# Nanobody mutations against toxin HigB-2

The target was toxin HigB-2 from Omnitrophica bacterium RIFCSPHIGHO2_02_FULL_51_18: MQFIETTVFTKLICELLSEKEYWGLQTALAGNPKAGDLIPGGRGLRKIRWRSGKKGKGKSGGIRVIYYCFSTERLYMIYAYEKSKQGDLTKHQLKVLSAYVVKGVL

The starting nanobody (VHH), numbered sequentially along its chain, was: EVQLVESGGGLVQAGGSLRLFCAASGFTFSTYVTAWLRQAPGKRREWVALIFPNGKIVYADSVKDRFTISRDNAKNTVSLQMNSLKPEDTAIYFCARFRDYEVDLWGQGTQVTVSS

Co-folded model of the target and the binder:
């Protein structure tokens, strides 16, 4: 099973999650690759909620991870953001992120 | 007390095989996600194999078809059979327990060294 990261995702996930929190996310997606909700208009993009204790916030420091399930053996990790900074993706962000899937570039 | 203890590491030539063991005390593996992870010199720790309570098994692509994770519920052990070993498999190998998708218990690790 592969977790293929965009350059942007790699930077964001290092800032947002500890190493062991990211292993937890990978373990959850390995158990259920379709655990994230399909994003309306996202052309197959999924959003999964994950918690972050990196700031010492305990259970309230939530993030959103945007990914594409290409197959049960291949996930593309596309974007991540803090819930406190952003509720939903903007229309423009969704268009840009969906382009990664359409191009098959990941 | 609640512990994980890894064993079975060592020095092996490329193309060789090793079998690692993880013994649990104070809990049973059958109710947890259990992982083997590894940390190569100068690199971050990465997972290589997962076994879920329902028996689902997932491998990292780098070890798929070469490594086999198994759980023996009667002996309360998890093992990792490593075949066709490569120098890039050289690492400290850790057994880990996940609770609610967080690692909450580690072993001390066992060294695997694969010489060319």
């Amino acid at each position: 099973m592969q977790f293929i990261e965009t350059t942007v995702f790699t930077k964001l996930i290092c800032e947002l999650l500890s190493e062991k929190e990211y292993w937890g996310l990978q373990t959850a997606l390995a158990g259920n690759p379709k655990a994230g909700d399909l994003i309306p208009g996202g052309r197959g993009l999924r959003k999964i909620r994950w918690r972050s204790g990196k700031k010492g916030k305990g259970k309230s420091g939530g993030i959103r991870v945007i990914y594409y399930c290409f197959s049960t053996e291949r996930l593309y990790m596309i974007y991540a953001y803090e819930k406190s900074k952003q509720g939903d993706l903007t229309k423009h962000q969704l268009k840009v992120l969906s382009a990664y899937v359409v191009k098959g570039v990941l | 007390e609640v512990q994980l203890v890894e064993s079975g590491g060592g020095l092996v030539q490329a193309g060789g095989s090793l079998r690692l063991f993880c013994a649990a005390s104070g809990f049973t593996f059958s109710t947890y996600v259990t992982a083997w992870l590894r940390q190569a010199p100068g690199k971050r720790r990465e997972w290589v194999a997962l076994i879920f309570p329902n028996g689902k098994i997932v491998y990292a692509d780098s070890v798929k078809d070469r490594f086999t994770i198994s759980r023996d519920n009667a002996k309360n052990t998890v093992s990792l059979q490593m075949n066709s070993l490569k120098p890039e498999d050289t690492a400290i190998y850790f057994c880990a327990r996940f609770r609610d998708y967080e690692v909450d218990l580690w072993g001390q690790g066992t060294q695997v060294t694969v010489s060319s």

All structures and outcomes described here are computed predictions, and none has been checked by experiment.

## Leu50 to Ser and Phe52 to Tyr

The first candidate changed Leu50 to Ser and Phe52 to Tyr, both in the nanobody's CDR2, and was predicted to bind worse than the start. Leu50 had packed against Thr27 in a target helix, which the short serine hardly reached. Phe52 had rested on the target's Thr27, Ala30 and Gly31. Tyrosine kept the packing on Thr27 and Gly31 and added hydrogen bonds to their backbone.

Nearby, the binder's Trp47 lost its hydrogen bond to target Gln26, and its Lys56 lost one to target Ala30. These losses may have outweighed the new bonds, and the start remained the working design.

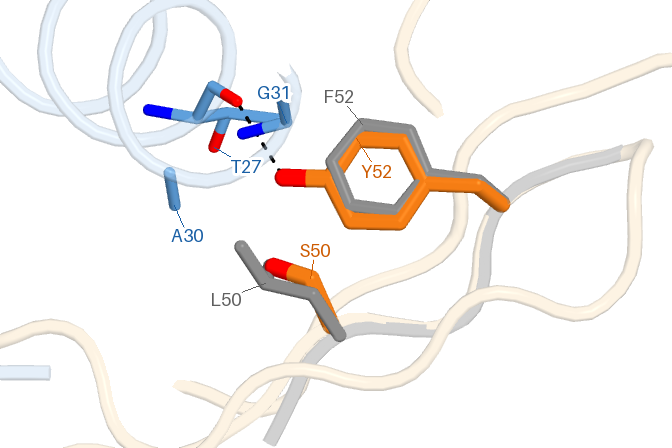
Phe52 to Tyr and Leu50 to Ser, with old side chains in gray, new ones in orange and target residues Thr27, Ala30 and Gly31 in blue. The close-ups each come from a single predicted structure, whose polar contacts are dashed; the description keeps to bonds found in a majority of the models.

## Phe52 to Val and Tyr101 to Val

Changing Phe52 to Val together with Tyr101 to Val, in CDR3, brought a large predicted loss. Tyr101 had lain across the target's Gly24, Thr27, Ala28 and Trp50, spanning the helix and a strand. No reliable complex emerged for this candidate. A small, branched valine plausibly could not cover the surface that either ring had, although the pair did not show which mutation mattered more.

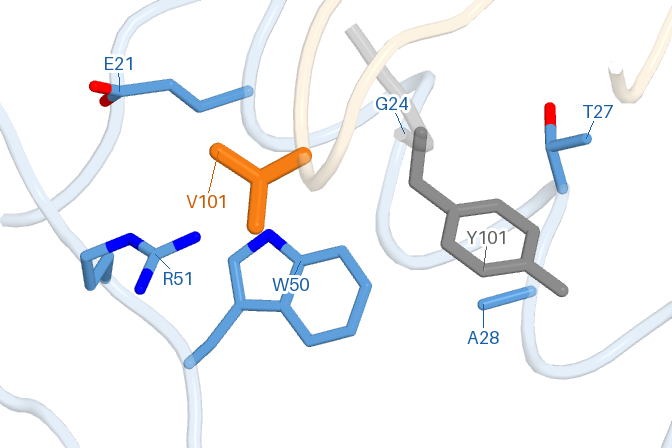
Tyr101 to Val, shown with the target's Glu21, Gly24, Thr27, Ala28, Trp50 and Arg51.

## Phe52 to Tyr and Tyr59 to Thr

With Phe52 changed to Tyr and Tyr59 to Thr, both in CDR2, the nanobody was predicted to bind better. Tyr52 again packed on the target's Thr27 and Gly31 and hydrogen-bonded to their backbone. Tyrosine suits such a spot because it keeps a flat ring while offering a hydroxyl to exposed backbone groups. Position 59 bonded to target Met1 from backbone to backbone, a link that threonine preserved.

The new bonds made Tyr52 the likelier source of the gain, but it was not tested alone. This candidate became the working design, carrying both mutations forward.

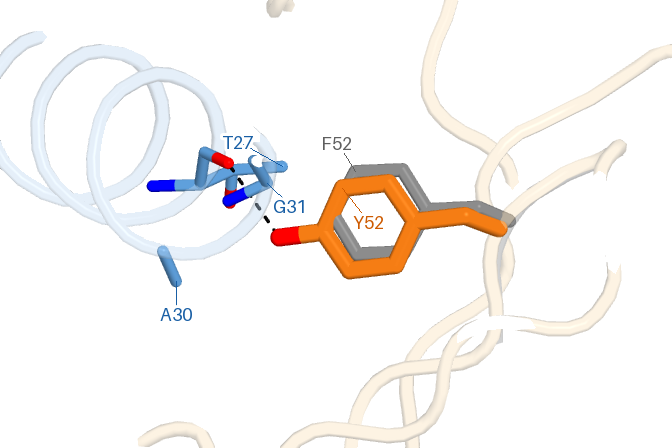
Phe52 to Tyr beside target residues Thr27, Ala30 and Gly31.

## Phe98 to Trp and Tyr101 to Ser

A candidate combining Phe98 to Trp with Tyr101 to Ser, both in CDR3, was predicted to bind far worse. Phe98 had packed on the target's Trp23, and Tyr101 had covered the patch between its Gly24 and Trp50. The model could no longer place the nanobody with confidence. The larger ring at 98 may have crowded the helix, serine may have left too much surface uncovered, or both.

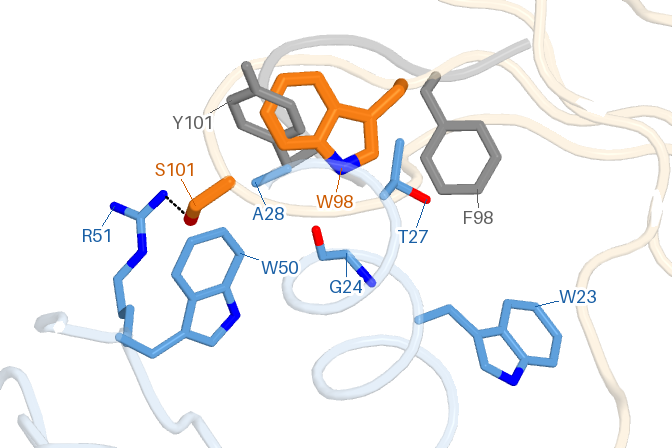
Tyr101 to Ser and Phe98 to Trp, with the target's Trp23, Gly24, Thr27, Ala28, Trp50 and Arg51.

## Tyr52 to Gln

On its own, Tyr52 to Gln caused a large predicted loss. The tyrosine had both packed and hydrogen-bonded at the target's Thr27 and Gly31, whereas the glutamine candidate had no dependable binding geometry. Glutamine can also donate hydrogen bonds, so polarity was apparently not enough. The rigid ring probably supplied needed packing and held the hydroxyl in place.

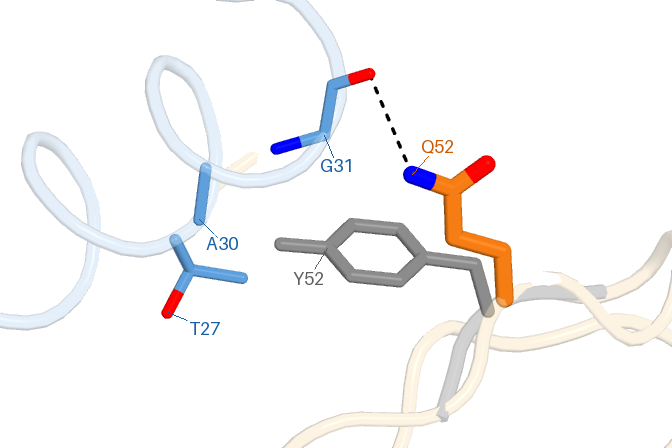
Tyr52 to Gln near Thr27, Ala30 and Gly31 of the target.

## Phe98 to Ala

Predicted binding was also far worse when Phe98 alone was changed to Ala. The ring's packing on target Trp23 disappeared, and alanine made no lasting contact. The binder's Trp47, Leu50 and Lys56 lost contacts with the target helix as well, which new ones at the target's Met1 and Glu5 did not offset. Cutting this side chain to a methyl group seemed to unsettle the fit along the helix.

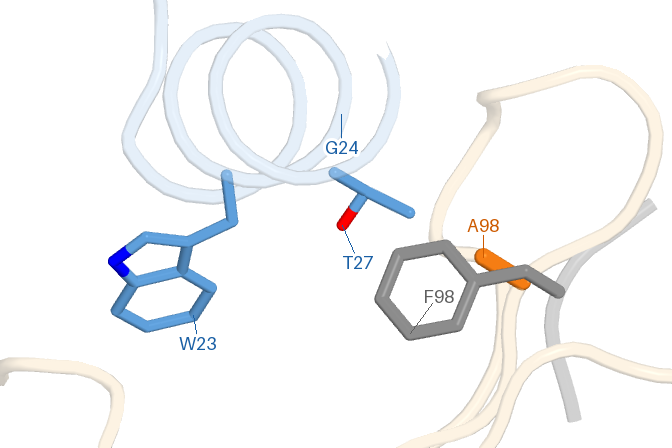
Phe98 to Ala, drawn with target Trp23, Gly24 and Thr27.

## Val33 to Thr and Tyr101 to Ala

Val33 to Thr in CDR1, paired with Tyr101 to Ala, gave a predicted loss. Val33 had packed on target Thr27, but the similarly shaped, more polar threonine only grazed it. Ala101 still touched the target's Gly24 and Trp50 without reaching Thr27 or Ala28. Both mutations thus withdrew nonpolar contact from target Thr27, a plausible reason for the result.

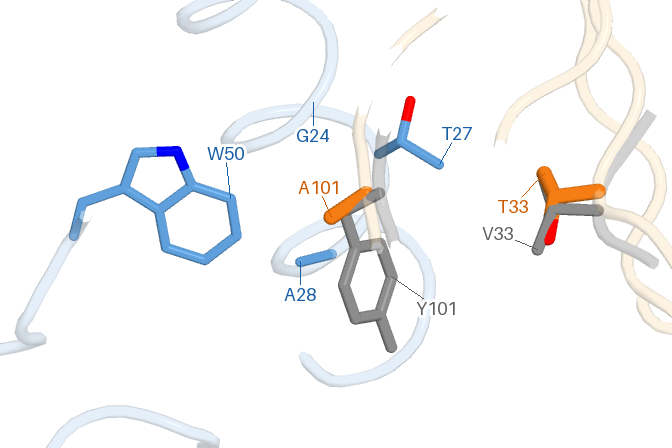
Tyr101 to Ala and Val33 to Thr, with target residues Gly24, Thr27, Ala28 and Trp50.

## Val33 to Thr and Phe98 to Thr

The candidate carrying Val33 to Thr and Phe98 to Thr was predicted to bind far worse. Val33 and Phe98 had packed on the target's Thr27 and Trp23, respectively, and without them no convincing complex was found. The earlier alanine result suggested that a short side chain at 98 could explain much of this, though Thr33 may have contributed.

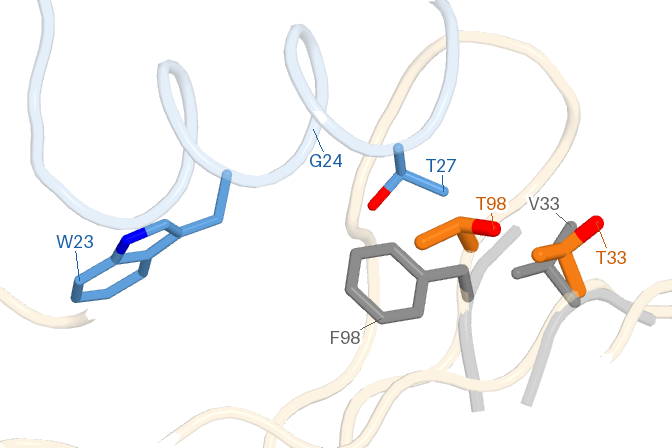
Phe98 to Thr and Val33 to Thr alongside the target's Trp23, Gly24 and Thr27.

## Thr59 to Tyr and Asp100 to Gly

Returning Thr59 to Tyr while changing Asp100 to Gly in CDR3 led to a predicted loss. Position 59 kept its backbone bond to target Met1, and neither Asp100 in the working design nor its replacement held a stable target contact. The binder's Leu50 slipped off target Thr27, but contacts appeared elsewhere, so the interface offered no clear explanation. Glycine might have made CDR3 too flexible.

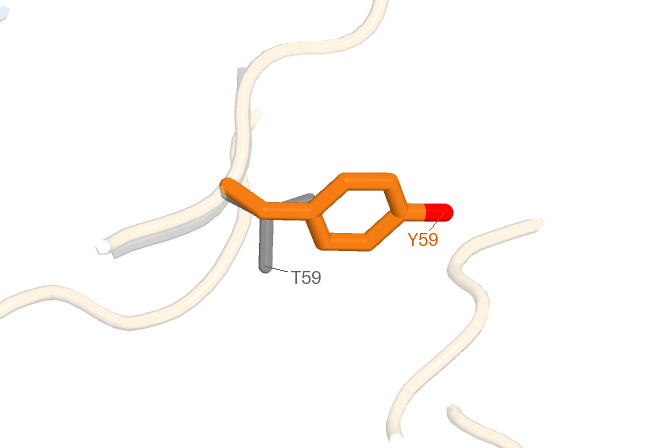
Thr59 to Tyr, with no target residue near enough to be drawn.

## Leu50 to Pro

The single mutation Leu50 to Pro was predicted to bind worse. Leucine's packing on target Thr27 dwindled to a marginal contact, and the binder's Trp47 moved its hydrogen bond from target Gln26 to Thr27. Proline also restricts the backbone and lacks an amide hydrogen, so it may have distorted the strand at the base of CDR2.

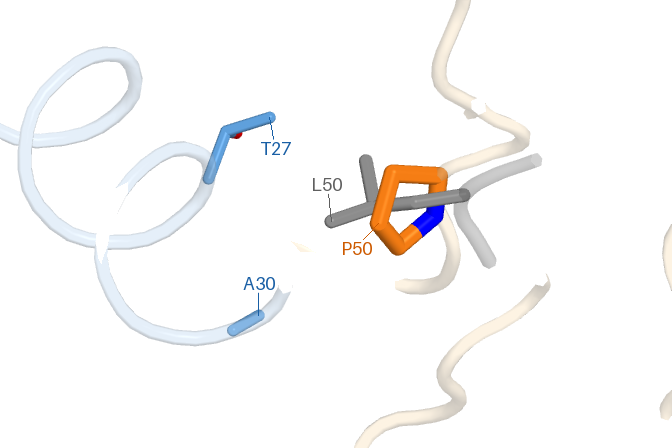
Leu50 to Pro next to target Thr27 and Ala30.

## Thr59 to Tyr and Glu102 to Gln

Thr59 to Tyr with Glu102 to Gln, in CDR3, left predicted binding about the same, and the working design was kept. The backbone bond from position 59 to target Met1 persisted. Glu102 had formed a salt bridge with target Arg51, while neutral glutamine found no steady partner. Unless the mutations offset each other, neither that bridge nor the side chain at 59 counted for much. This also made Gly100 the stronger suspect in the earlier pairing with Tyr59.

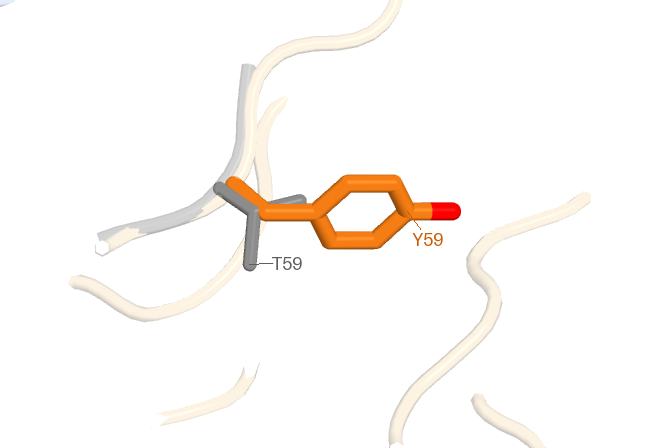
Thr59 to Tyr, shown without target residues because none lay close enough.

## Lys56 to Asn and Glu102 to Trp

A large predicted loss followed Lys56 to Asn, in CDR2, combined with Glu102 to Trp. Lys56 had packed on target Gly31 and hydrogen-bonded to the backbone of Ala30 and Gly31. Lysine suits the end of a helix, where carbonyl groups are exposed, and asparagine may have been too short to reach them. The candidate's placement was too uncertain to tell. Losing the Glu102 salt bridge had seemed tolerable, but a bulky tryptophan there could have clashed.

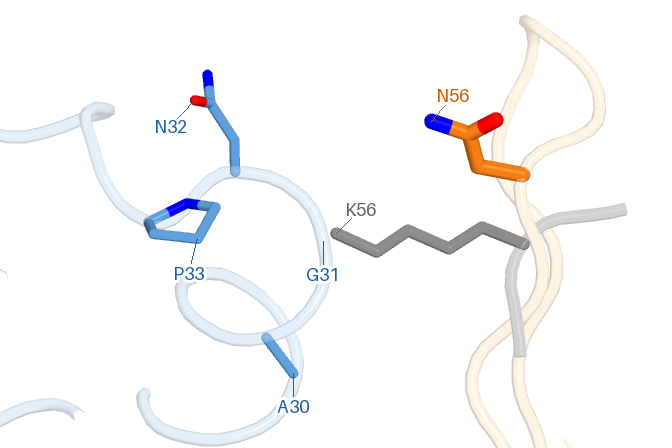
Lys56 to Asn with the target's Ala30, Gly31, Asn32 and Pro33.

## Glu102 to Asp

Shortening Glu102 to Asp made no appreciable difference to predicted binding, and the mutation was not retained. Aspartate kept the charge but lost the salt bridge, only brushing the target's Lys20 and Arg51. Together with the glutamine result, this suggested that the bridge was dispensable, as charge pairs exposed to water often are.

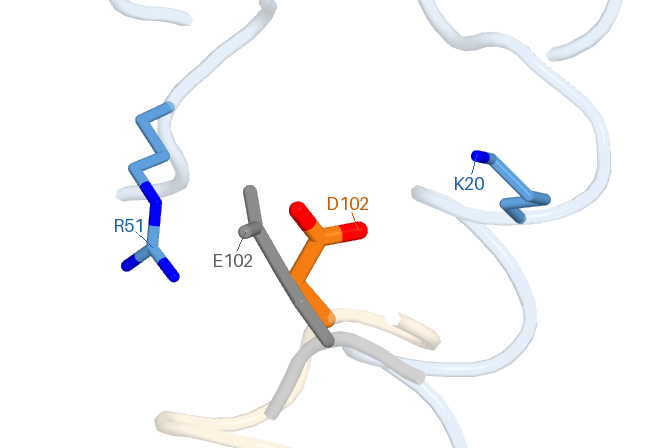
Glu102 to Asp, shown with target Lys20 and Arg51.

## Val58 to Pro

With Val58 in CDR2 changed to Pro, the nanobody was predicted to bind far worse. Valine had packed on the target's Met1 and Ala30, and the proline candidate settled into no trustworthy arrangement. Besides altering that nonpolar contact, proline may have bent the neighbouring backbone, where the binder's Thr59 bonded to target Met1.

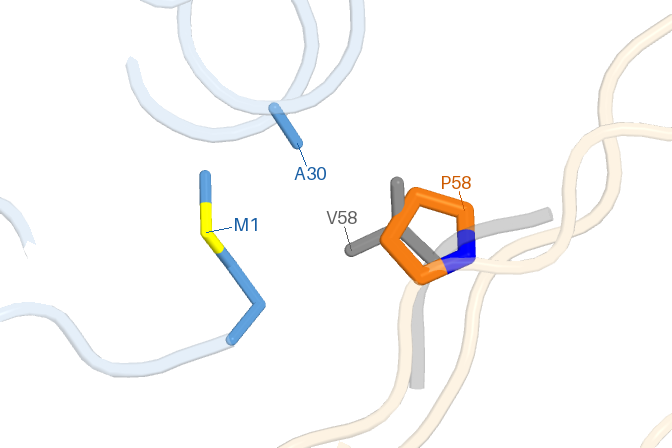
Val58 to Pro with Met1 and Ala30 of the target.

## Val103 to Leu

Val103 to Leu, in CDR3, produced a predicted gain. Valine had only just reached target Trp23, whereas leucine packed on both Trp23 and Lys20. The binder's Trp106 shifted its packing from target Trp23 to Lys20. Leucine's extra length probably filled space beside the tryptophan ring and the nonpolar stem of the lysine. Leu103 joined Tyr52 and Thr59 in the working design.

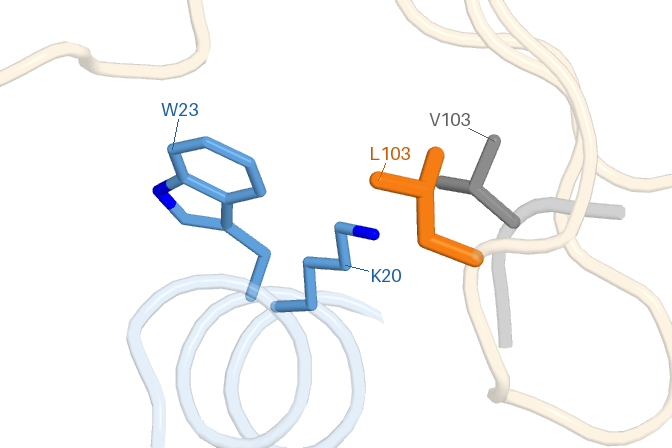
Val103 to Leu beside the target's Lys20 and Trp23.

## Tyr101 to Gln and Leu103 to Phe

Changing Tyr101 to Gln and Leu103 to Phe resulted in a predicted loss. Gln101 held on to target Trp50 but gave up the helix contacts at Gly24, Thr27 and Ala28. Phe103 packed on target Trp23 and Thr27 and left Lys20. Meanwhile, the binder's Phe98 came off target Trp23, and its Tyr52 stopped packing on target Thr27. Reduced coverage at 101 or crowding at 103 could each have been responsible.

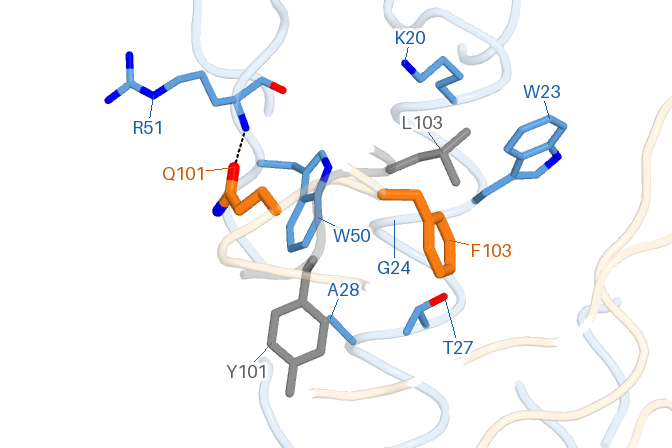
Tyr101 to Gln and Leu103 to Phe among target residues Lys20, Trp23, Gly24, Thr27, Ala28, Trp50 and Arg51.

## Tyr52 to Glu

The Tyr52 to Glu candidate was predicted to bind far worse. Tyrosine's packing and hydrogen bonds at target Thr27 and Gly31 gave way to a complex that could not be modelled reliably. Glutamate has no ring and normally cannot donate a hydrogen bond to a backbone carbonyl. Since neutral glutamine had fared similarly, the missing ring was a likelier common cause than charge.

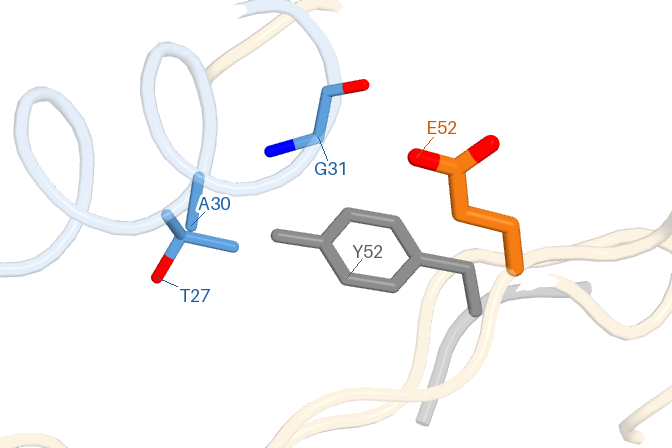
Tyr52 to Glu, drawn with the target's Thr27, Ala30 and Gly31.

## Leu50 to Ser and Phe98 to Gln

Combining Leu50 to Ser with Phe98 to Gln gave a candidate that was predicted to bind better, and it became the working design. Leu50 by then only skimmed the target's Thr27 and Ala30, so serine had little packing to lose. Phe98 had packed on target Trp23 and Gly24, and glutamine kept the Gly24 contact. The binder's Trp47 gained packing on target Ala30 and its Asp61 engaged target Met1 more closely, while its Trp47, Lys56 and Tyr101 each gave up a helix contact.

These exchanges did not clearly explain the gain, and neither mutation was isolated. Glutamine may have had the reach that alanine and threonine lacked, while Leu103 now helped cover target Trp23. Ser50 had earlier been part of a predicted loss, so its effect may depend on its neighbours.

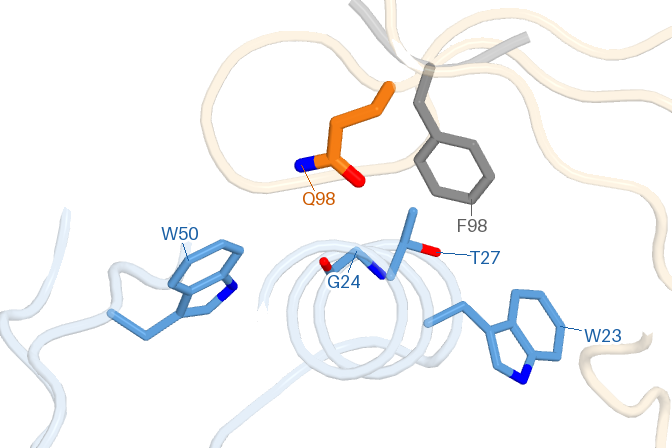
Phe98 to Gln with target residues Trp23, Gly24, Thr27 and Trp50.

## The final design

The best design overall carried Leu50 to Ser, Phe52 to Tyr, Tyr59 to Thr, Phe98 to Gln and Val103 to Leu. It was predicted to bind far better than the start, with a confidently modelled interface.

Its sequence was: EVQLVESGGGLVQAGGSLRLFCAASGFTFSTYVTAWLRQAPGKRREWVASIYPNGKIVTADSVKDRFTISRDNAKNTVSLQMNSLKPEDTAIYFCARQRDYELDLWGQGTQVTVSS

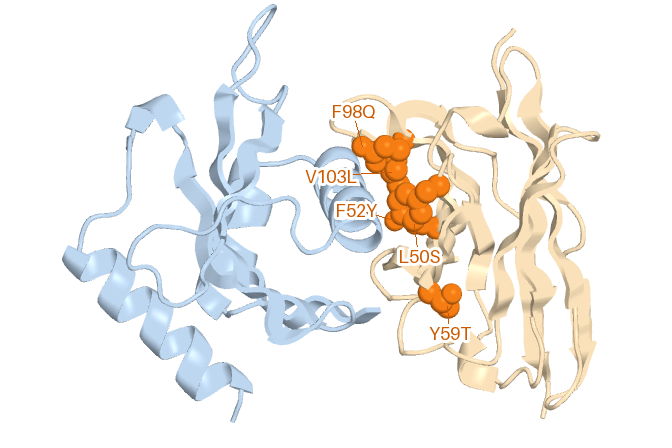
The whole final complex, with the target in pale blue, the binder in pale orange and side chains that differ from the start as orange spheres.

## What the predictions favor against HigB-2

The predictions favored broad coverage of the target helix from Lys20 to Gly31. At one end, target Trp23 was surrounded by the binder's Leu37, Arg45, Trp106 and Leu103, with leucine preferred to valine at 103. At the other, the preferred residue at 52 was aromatic, ideally tyrosine with its hydrogen bonds to the target backbone. The binder's Val33 and Lys56 supported it, and Tyr101 extended the interface to target Trp50 and Arg51. Every candidate replacing one of these three lost ground, though always alongside another mutation.

The target's N-terminus was held by packing from the binder's Trp47, Val58 and Asp61 and by backbone bonds from positions 59 and 61. The side chain at 59 seemed to matter little, as did a salt bridge from 102. Position 98 accepted phenylalanine, or glutamine in the company of Ser50 and Leu103.

The predictions argued against proline at 50 or 58, glutamine or glutamate at 52, and short side chains at 98. Less certainly, they also disfavored glycine at 100 and tryptophan at 98 or 102.